# Mutating a minibinder against Prp from Leptonema illini

The target was Prp, the ribosomal processing cysteine protease of Leptonema illini, possibly just one domain of it. The binder was a helical minibinder of 72 residues.

Target sequence: MIEISLRSDSEGRLTELQATGHAGLAVKGNDILCAAVSALLENLAAGLSEVVKAAEVRRDGDELRILIRPEAATELLCGTTLLTLKRLQSQHPDRIRITIQPELS

Starting binder: MTKKEKLSILLEALKKMPDDATTEEVKKVVRDWQKEVGVKFSDSMLEIFAGGKDGKKHSVDMVEEMIERVNN

Predicted starting complex, target first:
């Protein structure tokens, strides 16, 4: 099971992405879905941290965590990636779980 | 109104929708709820929230998970 958890600020902008079950050893063998998700997440992490320079990337074992300082460019990059991840989740609902933890108060 | 109460309102509204509700119909219900309880989602987050291929089931499952994670 690939799990993706999203946090947002009071304006609804993405401030954190946490992912498990997709990276490293999860790509072994013939698991094409894990490879696709890992490529999307690595592309986002690099774009946010190295190109936009508005995120910190942390890796610990099977966990990827991206801490995002939201701005227009981060929202654009996140938007394209989340759209694709949502499409994959819709095609593989038994393999991918996406949740949101919004700021509600 | 508590976070759990706000999410419970959304959950009930989503459960009342037809099983074949479109993504745009789900988005409208979420947008109306946002106005009612004063919650904001960016366009990116709203797109993730909406149904898609598995219909409203994803939206319902996600709101149930959000309720379980609320520390009230």
């Amino acid at each position: 099971m690939i799990e993706i958890s999203l946090r947002s600020d009071s304006e609804g902008r993405l401030t954190e992405l946490q992912a498990t079950g997709h990276a490293g050893l999860a790509v072994k063998g013939n698991d094409i879905l894990c490879a696709a998700v890992s490529a999307l997440l690595e592309n986002l992490a690099a774009g946010l941290s190295e190109v936009v320079k508005a995120a910190e990337v942390r890796r610990d074992g099977d966990e990827l965590r991206i801490l995002i300082r939201p701005e227009a460019a981060t929202e654009l990059l996140c938007g394209t990636t989340l759209l694709t991840l949502k499409r994959l989740q819709s095609q593989h609902p038994d393999r991918i779980r996406i949740t949101i933890q919004p700021e509600l108060s | 109104m508590t976070k759990k109460e706000k999410l419970s309102i959304l959950l009930e509204a989503l459960k009342k929708m037809p099983d074949d509700a479109t993504t745009e119909e789900v988005k409208k219900v979420v947008r109306d709820w946002q106005k009612e309880v004063g919650v904001k989602f960016s366009d990116s987050m709203l797109e993730i929230f909406a149904g898609g291929k598995d219909g409203k089931k994803h939206s319902v499952d996600m709101v149930e998970e959000m309720i379980e994670r609320v520390n009230n």

The site on Prp comprised a helical face from E75 to Q91, strand residues L6 and R97 to I100, and loop residues around G12 and Q101. All structures and outcomes here were computed, not measured. Each variant was built on the best design up to that point, called the parent.

## F41->M + E65->D

With F41->M + E65->D, predicted binding held steady. The binder's loop residue F41 had packed on target P102, whereas methionine only grazed G12. In helix 4, the shorter aspartate kept the salt bridge to target R97 but gave up packing on T99. The starting design remained the parent.

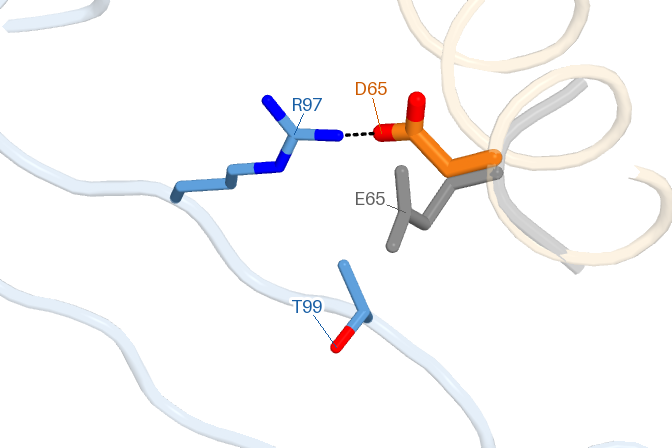
E65->D beside target R97 and T99, with the old side chain gray, the new one orange and target residues blue. These views use one predicted model apiece and draw its polar contacts as dashes; the text counts only contacts that most of the models share.

## K53->Y

K53->Y moved predicted binding in neither direction. This loop lysine had rested on target S90, and the tyrosine lay against R87 and Q91, whose long side chains can accommodate a ring. Contacts gained around binder residues 42 to 45 may have been offset by packing lost in helix 4. The mutation was not kept.

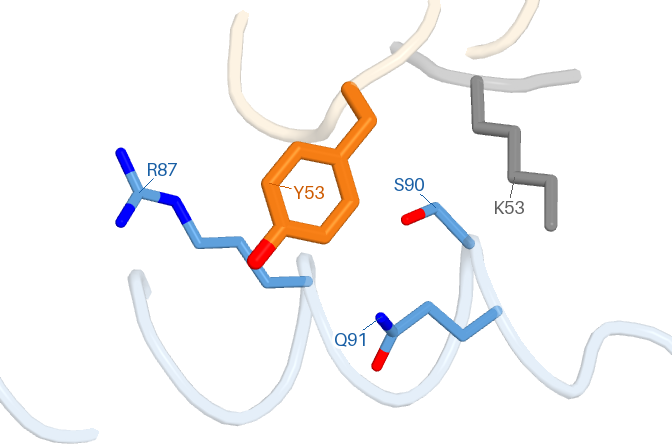
K53->Y with target R87, S90 and Q91.

## L7->F + V39->I + S44->T + R69->L

Compared with the parent, L7->F + V39->I + S44->T + R69->L showed a large loss of predicted affinity. The binder's L7 and V39 had both packed on target L104, S44 had brushed E75 and G79, and R69 had lain on Q101. The variant could not be placed reliably on the target. Crowding near L104 was one possibility, but no mutation was isolated.

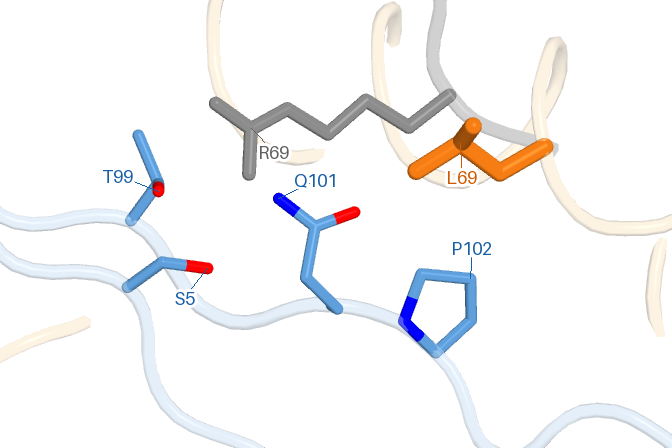
R69->L with target S5, T99, Q101 and P102.

## R69->T

R69->T was neutral for predicted binding. The helix 4 arginine had packed on target Q101, and the much shorter threonine made no lasting contact. That packing therefore seemed dispensable, though the parent was retained.

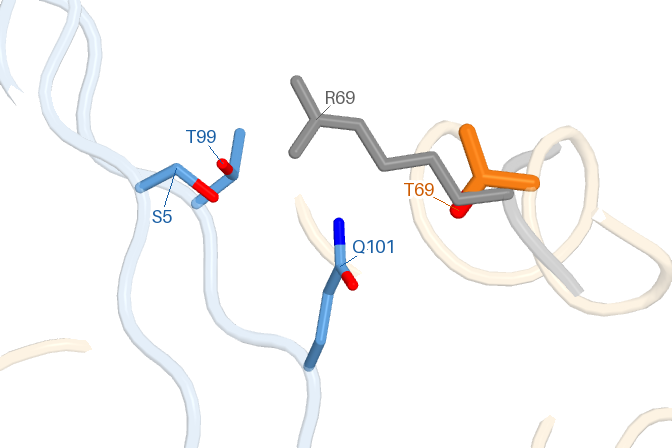
R69->T with target S5, T99 and Q101.

## F41->Q + S42->N + S44->H + G51->F

On introducing F41->Q + S42->N + S44->H + G51->F, modelled binding dropped sharply, and no dependable pose emerged. The binder's F41 had packed on target P102, while S42 had hydrogen-bonded to E75 and the G12 backbone. S44 had skimmed the target helix at E75 and G79, and G51 at K86 and S90. Enlarging three small residues so near the target may have kept the surfaces apart.

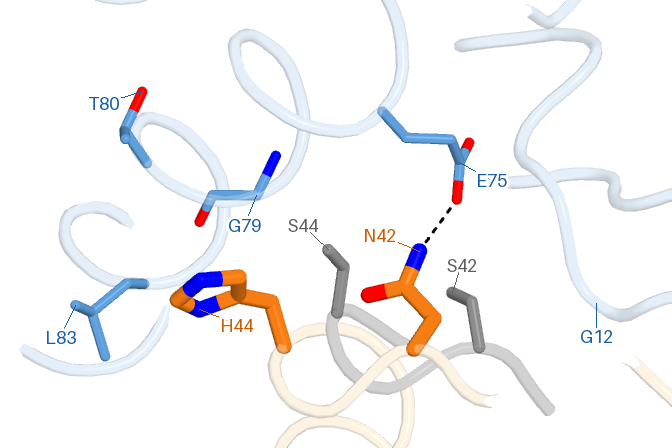
S42->N and S44->H with target G12, E75, G79, T80 and L83.

## K3->R + S42->A + M45->I + E65->N

For K3->R + S42->A + M45->I + E65->N, predicted binding went down. The binder's K3 had packed on target L104, and M45 on L6 and I100. Alanine removed the hydrogen-bonding hydroxyl at 42, and asparagine removed the charge that had paired with target R97. With the variant's placement uncertain, the cost could not be assigned to any one change.

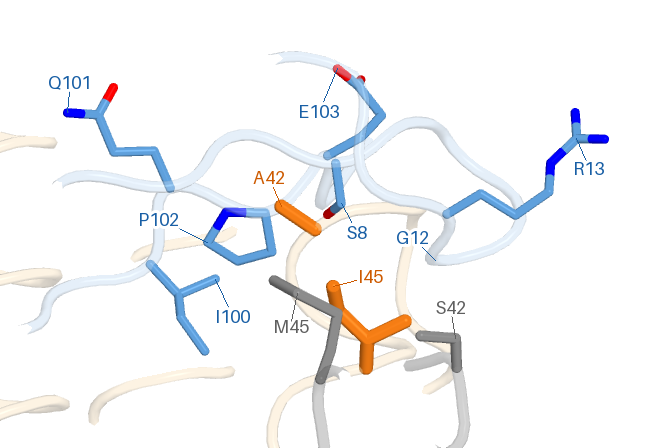
M45->I and S42->A, laid onto the parent's pose, near target G12, R13 and I100.

## K3->E + K6->G + L7->F + I48->Y

Relative to the parent, K3->E + K6->G + L7->F + I48->Y lost a great deal of predicted affinity and had no convincing pose. The three helix 1 positions had all touched target L104, K6 only lightly. In helix 3, I48 had sat against target L82, I98 and I100. Tyrosine may have been too large and polar for that patch, although the glycine could also have loosened helix 1.

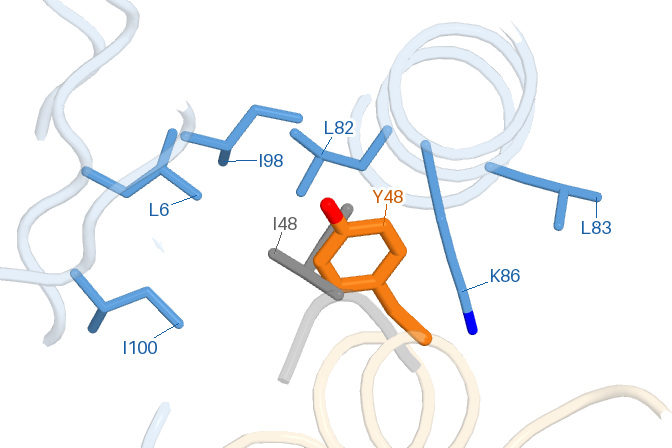
I48->Y among target L6, L82, L83, K86, I98 and I100.

## F41->M + F49->I

The effect of F41->M + F49->I on computed binding was neutral, so neither was adopted. Methionine again traded target P102 for a light touch on G12. In helix 3, isoleucine packed on target I100 as F49 had, suggesting that this contact did not require a ring. The binder's R69 settled on target T99, near the like charge of R97.

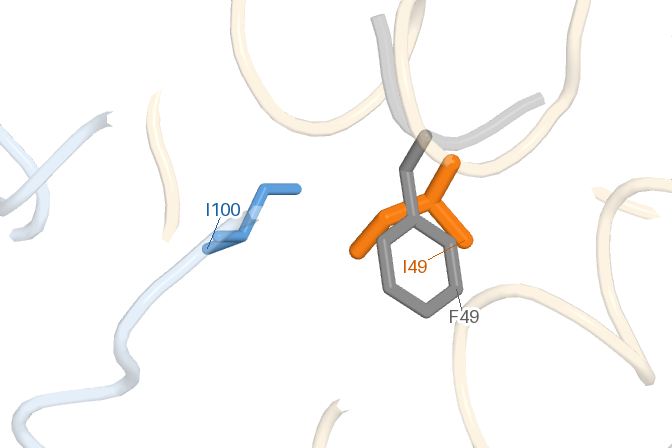
F49->I against target I100.

## K3->F

With K3->F alone, binding fell steeply in the model. The helix 1 lysine had packed on target L104, and the variant could not be docked with confidence. A phenylalanine might seem a good partner for leucine, so the contact did not explain the result. The lysine's charge or flexibility may have mattered.

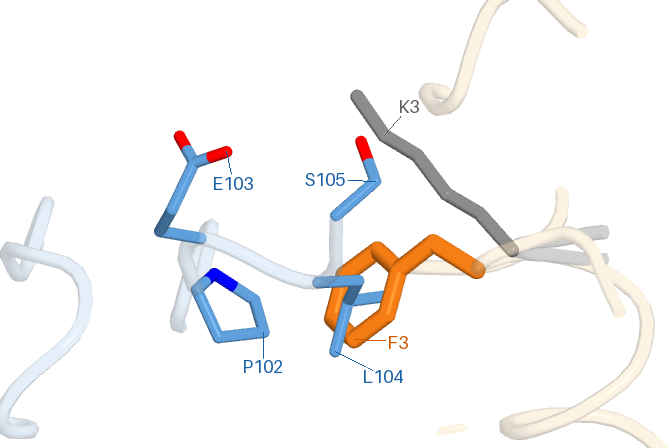
K3->F, laid onto the parent's pose, near target P102, E103, L104 and S105.

## E47->L + I48->L + K53->T + R69->Q

E47->L + I48->L + K53->T + R69->Q left predicted binding about level. In helix 3, L47 added target G79 to the existing L83 contact. L48 kept target L82 and I100, exchanged I98 for L6, and made a backbone hydrogen bond to K86. T53 and Q69 only brushed the surfaces their longer predecessors had packed on. Leucine appeared acceptable on this hydrophobic face, but the parent stayed.

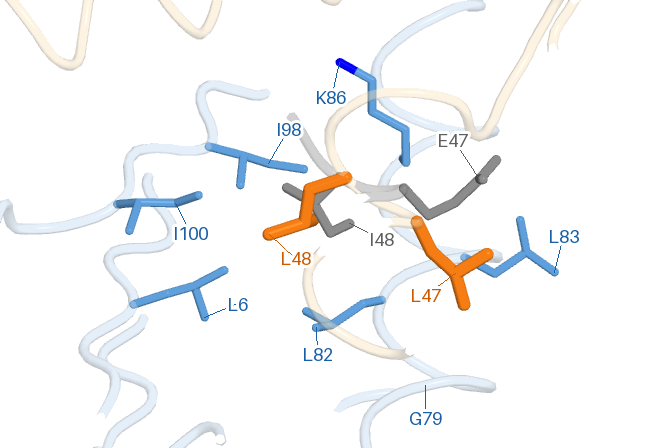
I48->L and E47->L with target L6, G79, L82, L83, K86, I98 and I100.

## K3->S + M62->I

Against the parent, K3->S + M62->I showed a loss of predicted affinity, and its pose was unresolved. Serine shortened the side chain that had reached target L104. Isoleucine put a branched residue in helix 4 where the flexible M62 had lain across target T99 and I100. Either could have been responsible, although position 3 had already looked sensitive.

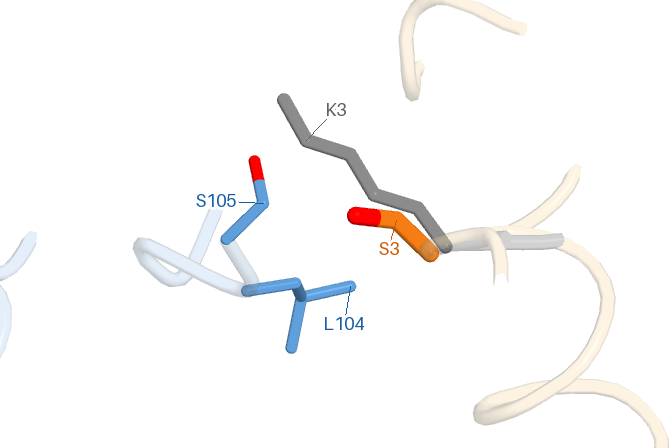
K3->S, laid onto the parent's pose, near target L104 and S105.

## M45->H + I48->Q

M45->H + I48->Q was strongly unfavorable for predicted binding and yielded no trustworthy complex. Between them, these helix 3 residues had covered target L6, L82, I98 and I100. Polar replacements would have to shed water with few hydrogen-bond partners on offer there, which probably explained the loss.

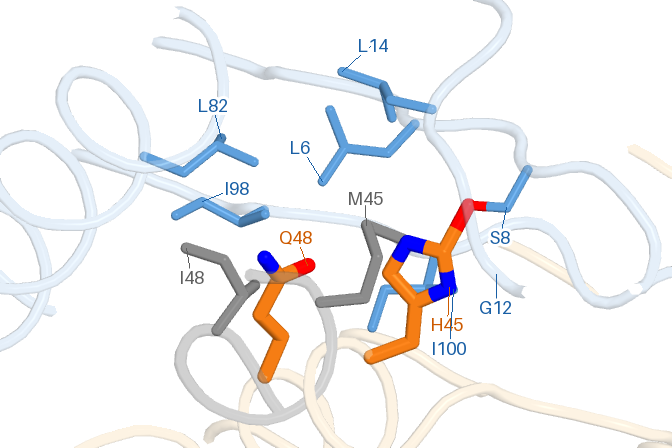
M45->H and I48->Q with target L6, L14, L82, I98 and I100.

## K53->Y + G55->A

With K53->Y + G55->A, modelled binding rose substantially, and this variant became the parent. Y53 again lay on target R87 and Q91, now adding a backbone hydrogen bond to S90, where the lysine had only packed. The binder's F41 also picked up target I100 and L104.

Neither glycine nor alanine at 55 made steady contact with the target. Since K53->Y alone had been neutral, alanine apparently made the difference, perhaps by stiffening helix 4 next to the tyrosine's loop. Whether it would have helped without the tyrosine was not tested.

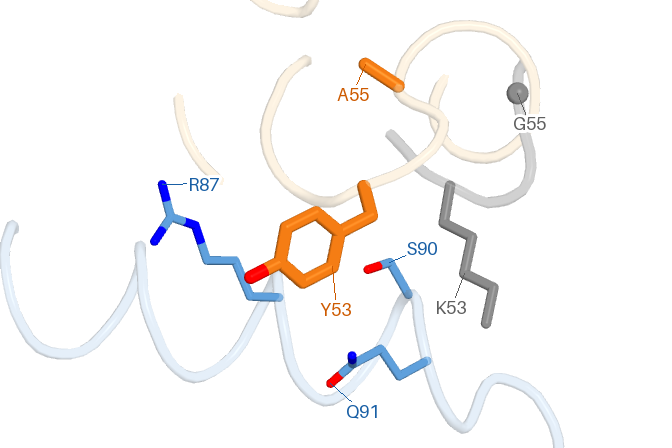
K53->Y and G55->A with target R87, S90 and Q91.

## S42->G + M45->I + H58->G + E65->D

For S42->G + M45->I + H58->G + E65->D, predicted binding moved upward, and all four were carried forward. G42 kept the backbone-to-backbone hydrogen bond with target G12 but lost the serine's other contacts, while the backbones of binder D43 and S44 now bonded to target E75. I45 retained target L14 and I100 but left L6. In helix 4, G58 swapped the histidine's contacts at target S90 and P93 for a backbone hydrogen bond to K86, and D65 preserved the R97 salt bridge.

Smaller side chains may have let the binder settle differently against the target helix. No mutation could be credited alone, and M45->I had earlier appeared in a variant predicted to be weaker.

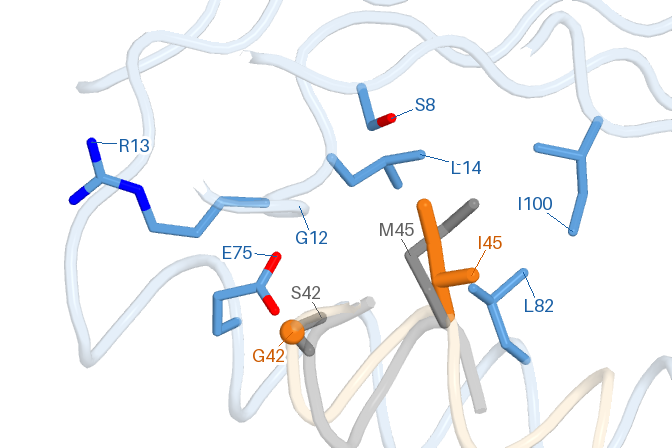
M45->I and S42->G with target G12, R13, L14, E75, L82 and I100.

## I45->A

Compared with its new parent, I45->A showed a large loss of predicted affinity. Isoleucine had packed on target L14 and I100, which alanine could scarcely reach. The binder's D43 also lost its backbone bond to target E75. This single change suggested that position 45 needed enough hydrophobic bulk to fill the space between those target side chains.

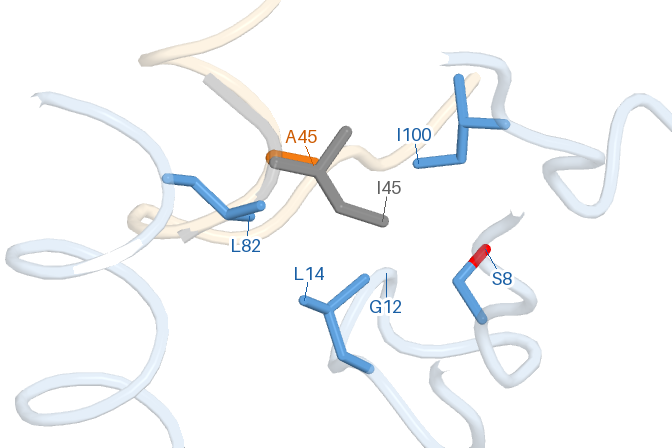
I45->A with target S8, G12, L14, L82 and I100.

## D65->Q + R69->I

D65->Q + R69->I was unfavorable for computed binding. Glutamine replaced the salt bridge to target R97 with a hydrogen bond to the I98 backbone and packing on T99. I69 moved from target T99 to P102, removing a positive charge from beside R97. The binder's K40 also lost its salt bridge to target E11. As position 69 had tolerated threonine earlier, the lost ion pairs were the likelier cause.

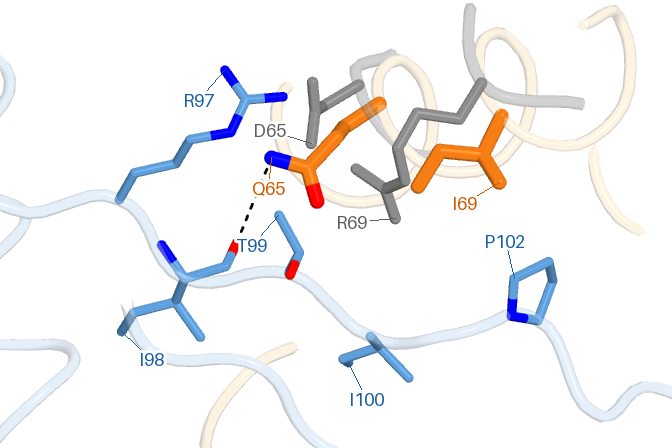
R69->I and D65->Q with target R97, I98, T99, I100 and P102.

## F41->M

With F41->M alone, predicted binding rose, and the mutation was kept. Phenylalanine had packed on target L104 in this parent, whereas methionine only skimmed E11 and G12. The binder's L7 left target L104 too. These thinner contacts did not explain the gain. The same mutation had appeared in two neutral variants of the starting design, so its benefit may have depended on the intervening changes.

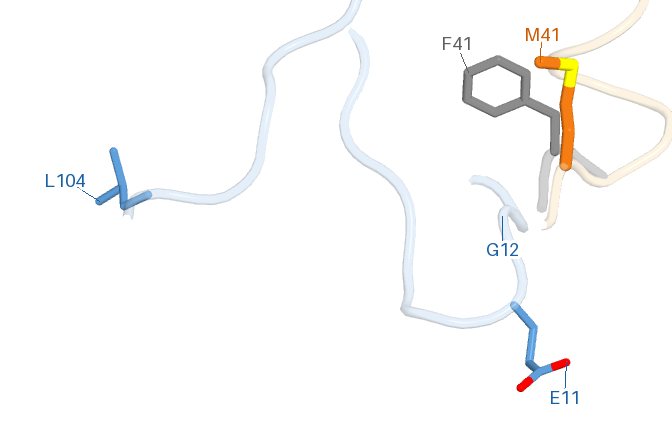
F41->M with target E11, G12 and L104.

## The best design

The best design carried F41->M + S42->G + M45->I + K53->Y + G55->A + H58->G + E65->D. It was predicted to bind far better than the starting design, with a confidently modelled interface.

Final binder: MTKKEKLSILLEALKKMPDDATTEEVKKVVRDWQKEVGVKMGDSILEIFAGGYDAKKGSVDMVEDMIERVNN

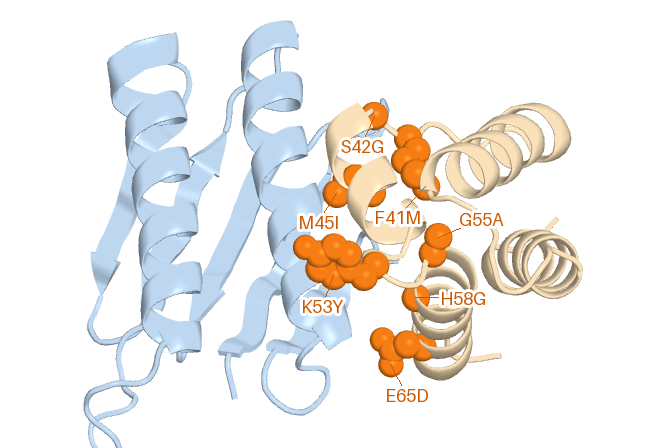
The final complex, with the target pale blue, the binder pale orange and side chains that differ from the start as orange spheres.

## What this target wants from a binder

The predictions favored a hydrophobic helix 3 over target L6, L82, I98 and I100. Binder position 45 called for a sizeable aliphatic side chain, 48 accepted isoleucine or leucine, and 49 accepted phenylalanine or isoleucine. Beside them, residue 47 covered target L83 and M62 lay on I100.

Around that core, the models favored small residues at binder positions 42 and 44, with backbone hydrogen bonds to target G12 and E75. They also favored an acid at 65 opposite target R97, and retained K40 opposite target E11. Tyrosine at 53, against target R87 and Q91, paid off when paired with alanine at 55. Methionine at 41 helped only in the later background, while 69 was comparatively tolerant.

The predictions argued against alanine at 45 and, less directly because mutations came together, against polar residues at 45 and 48, bulk at 42, 44 and 51, and loss of the charge at 65. They also favored leaving the binder's K3 alone: every variant that replaced it was modelled as weaker, although it was not part of the final interface.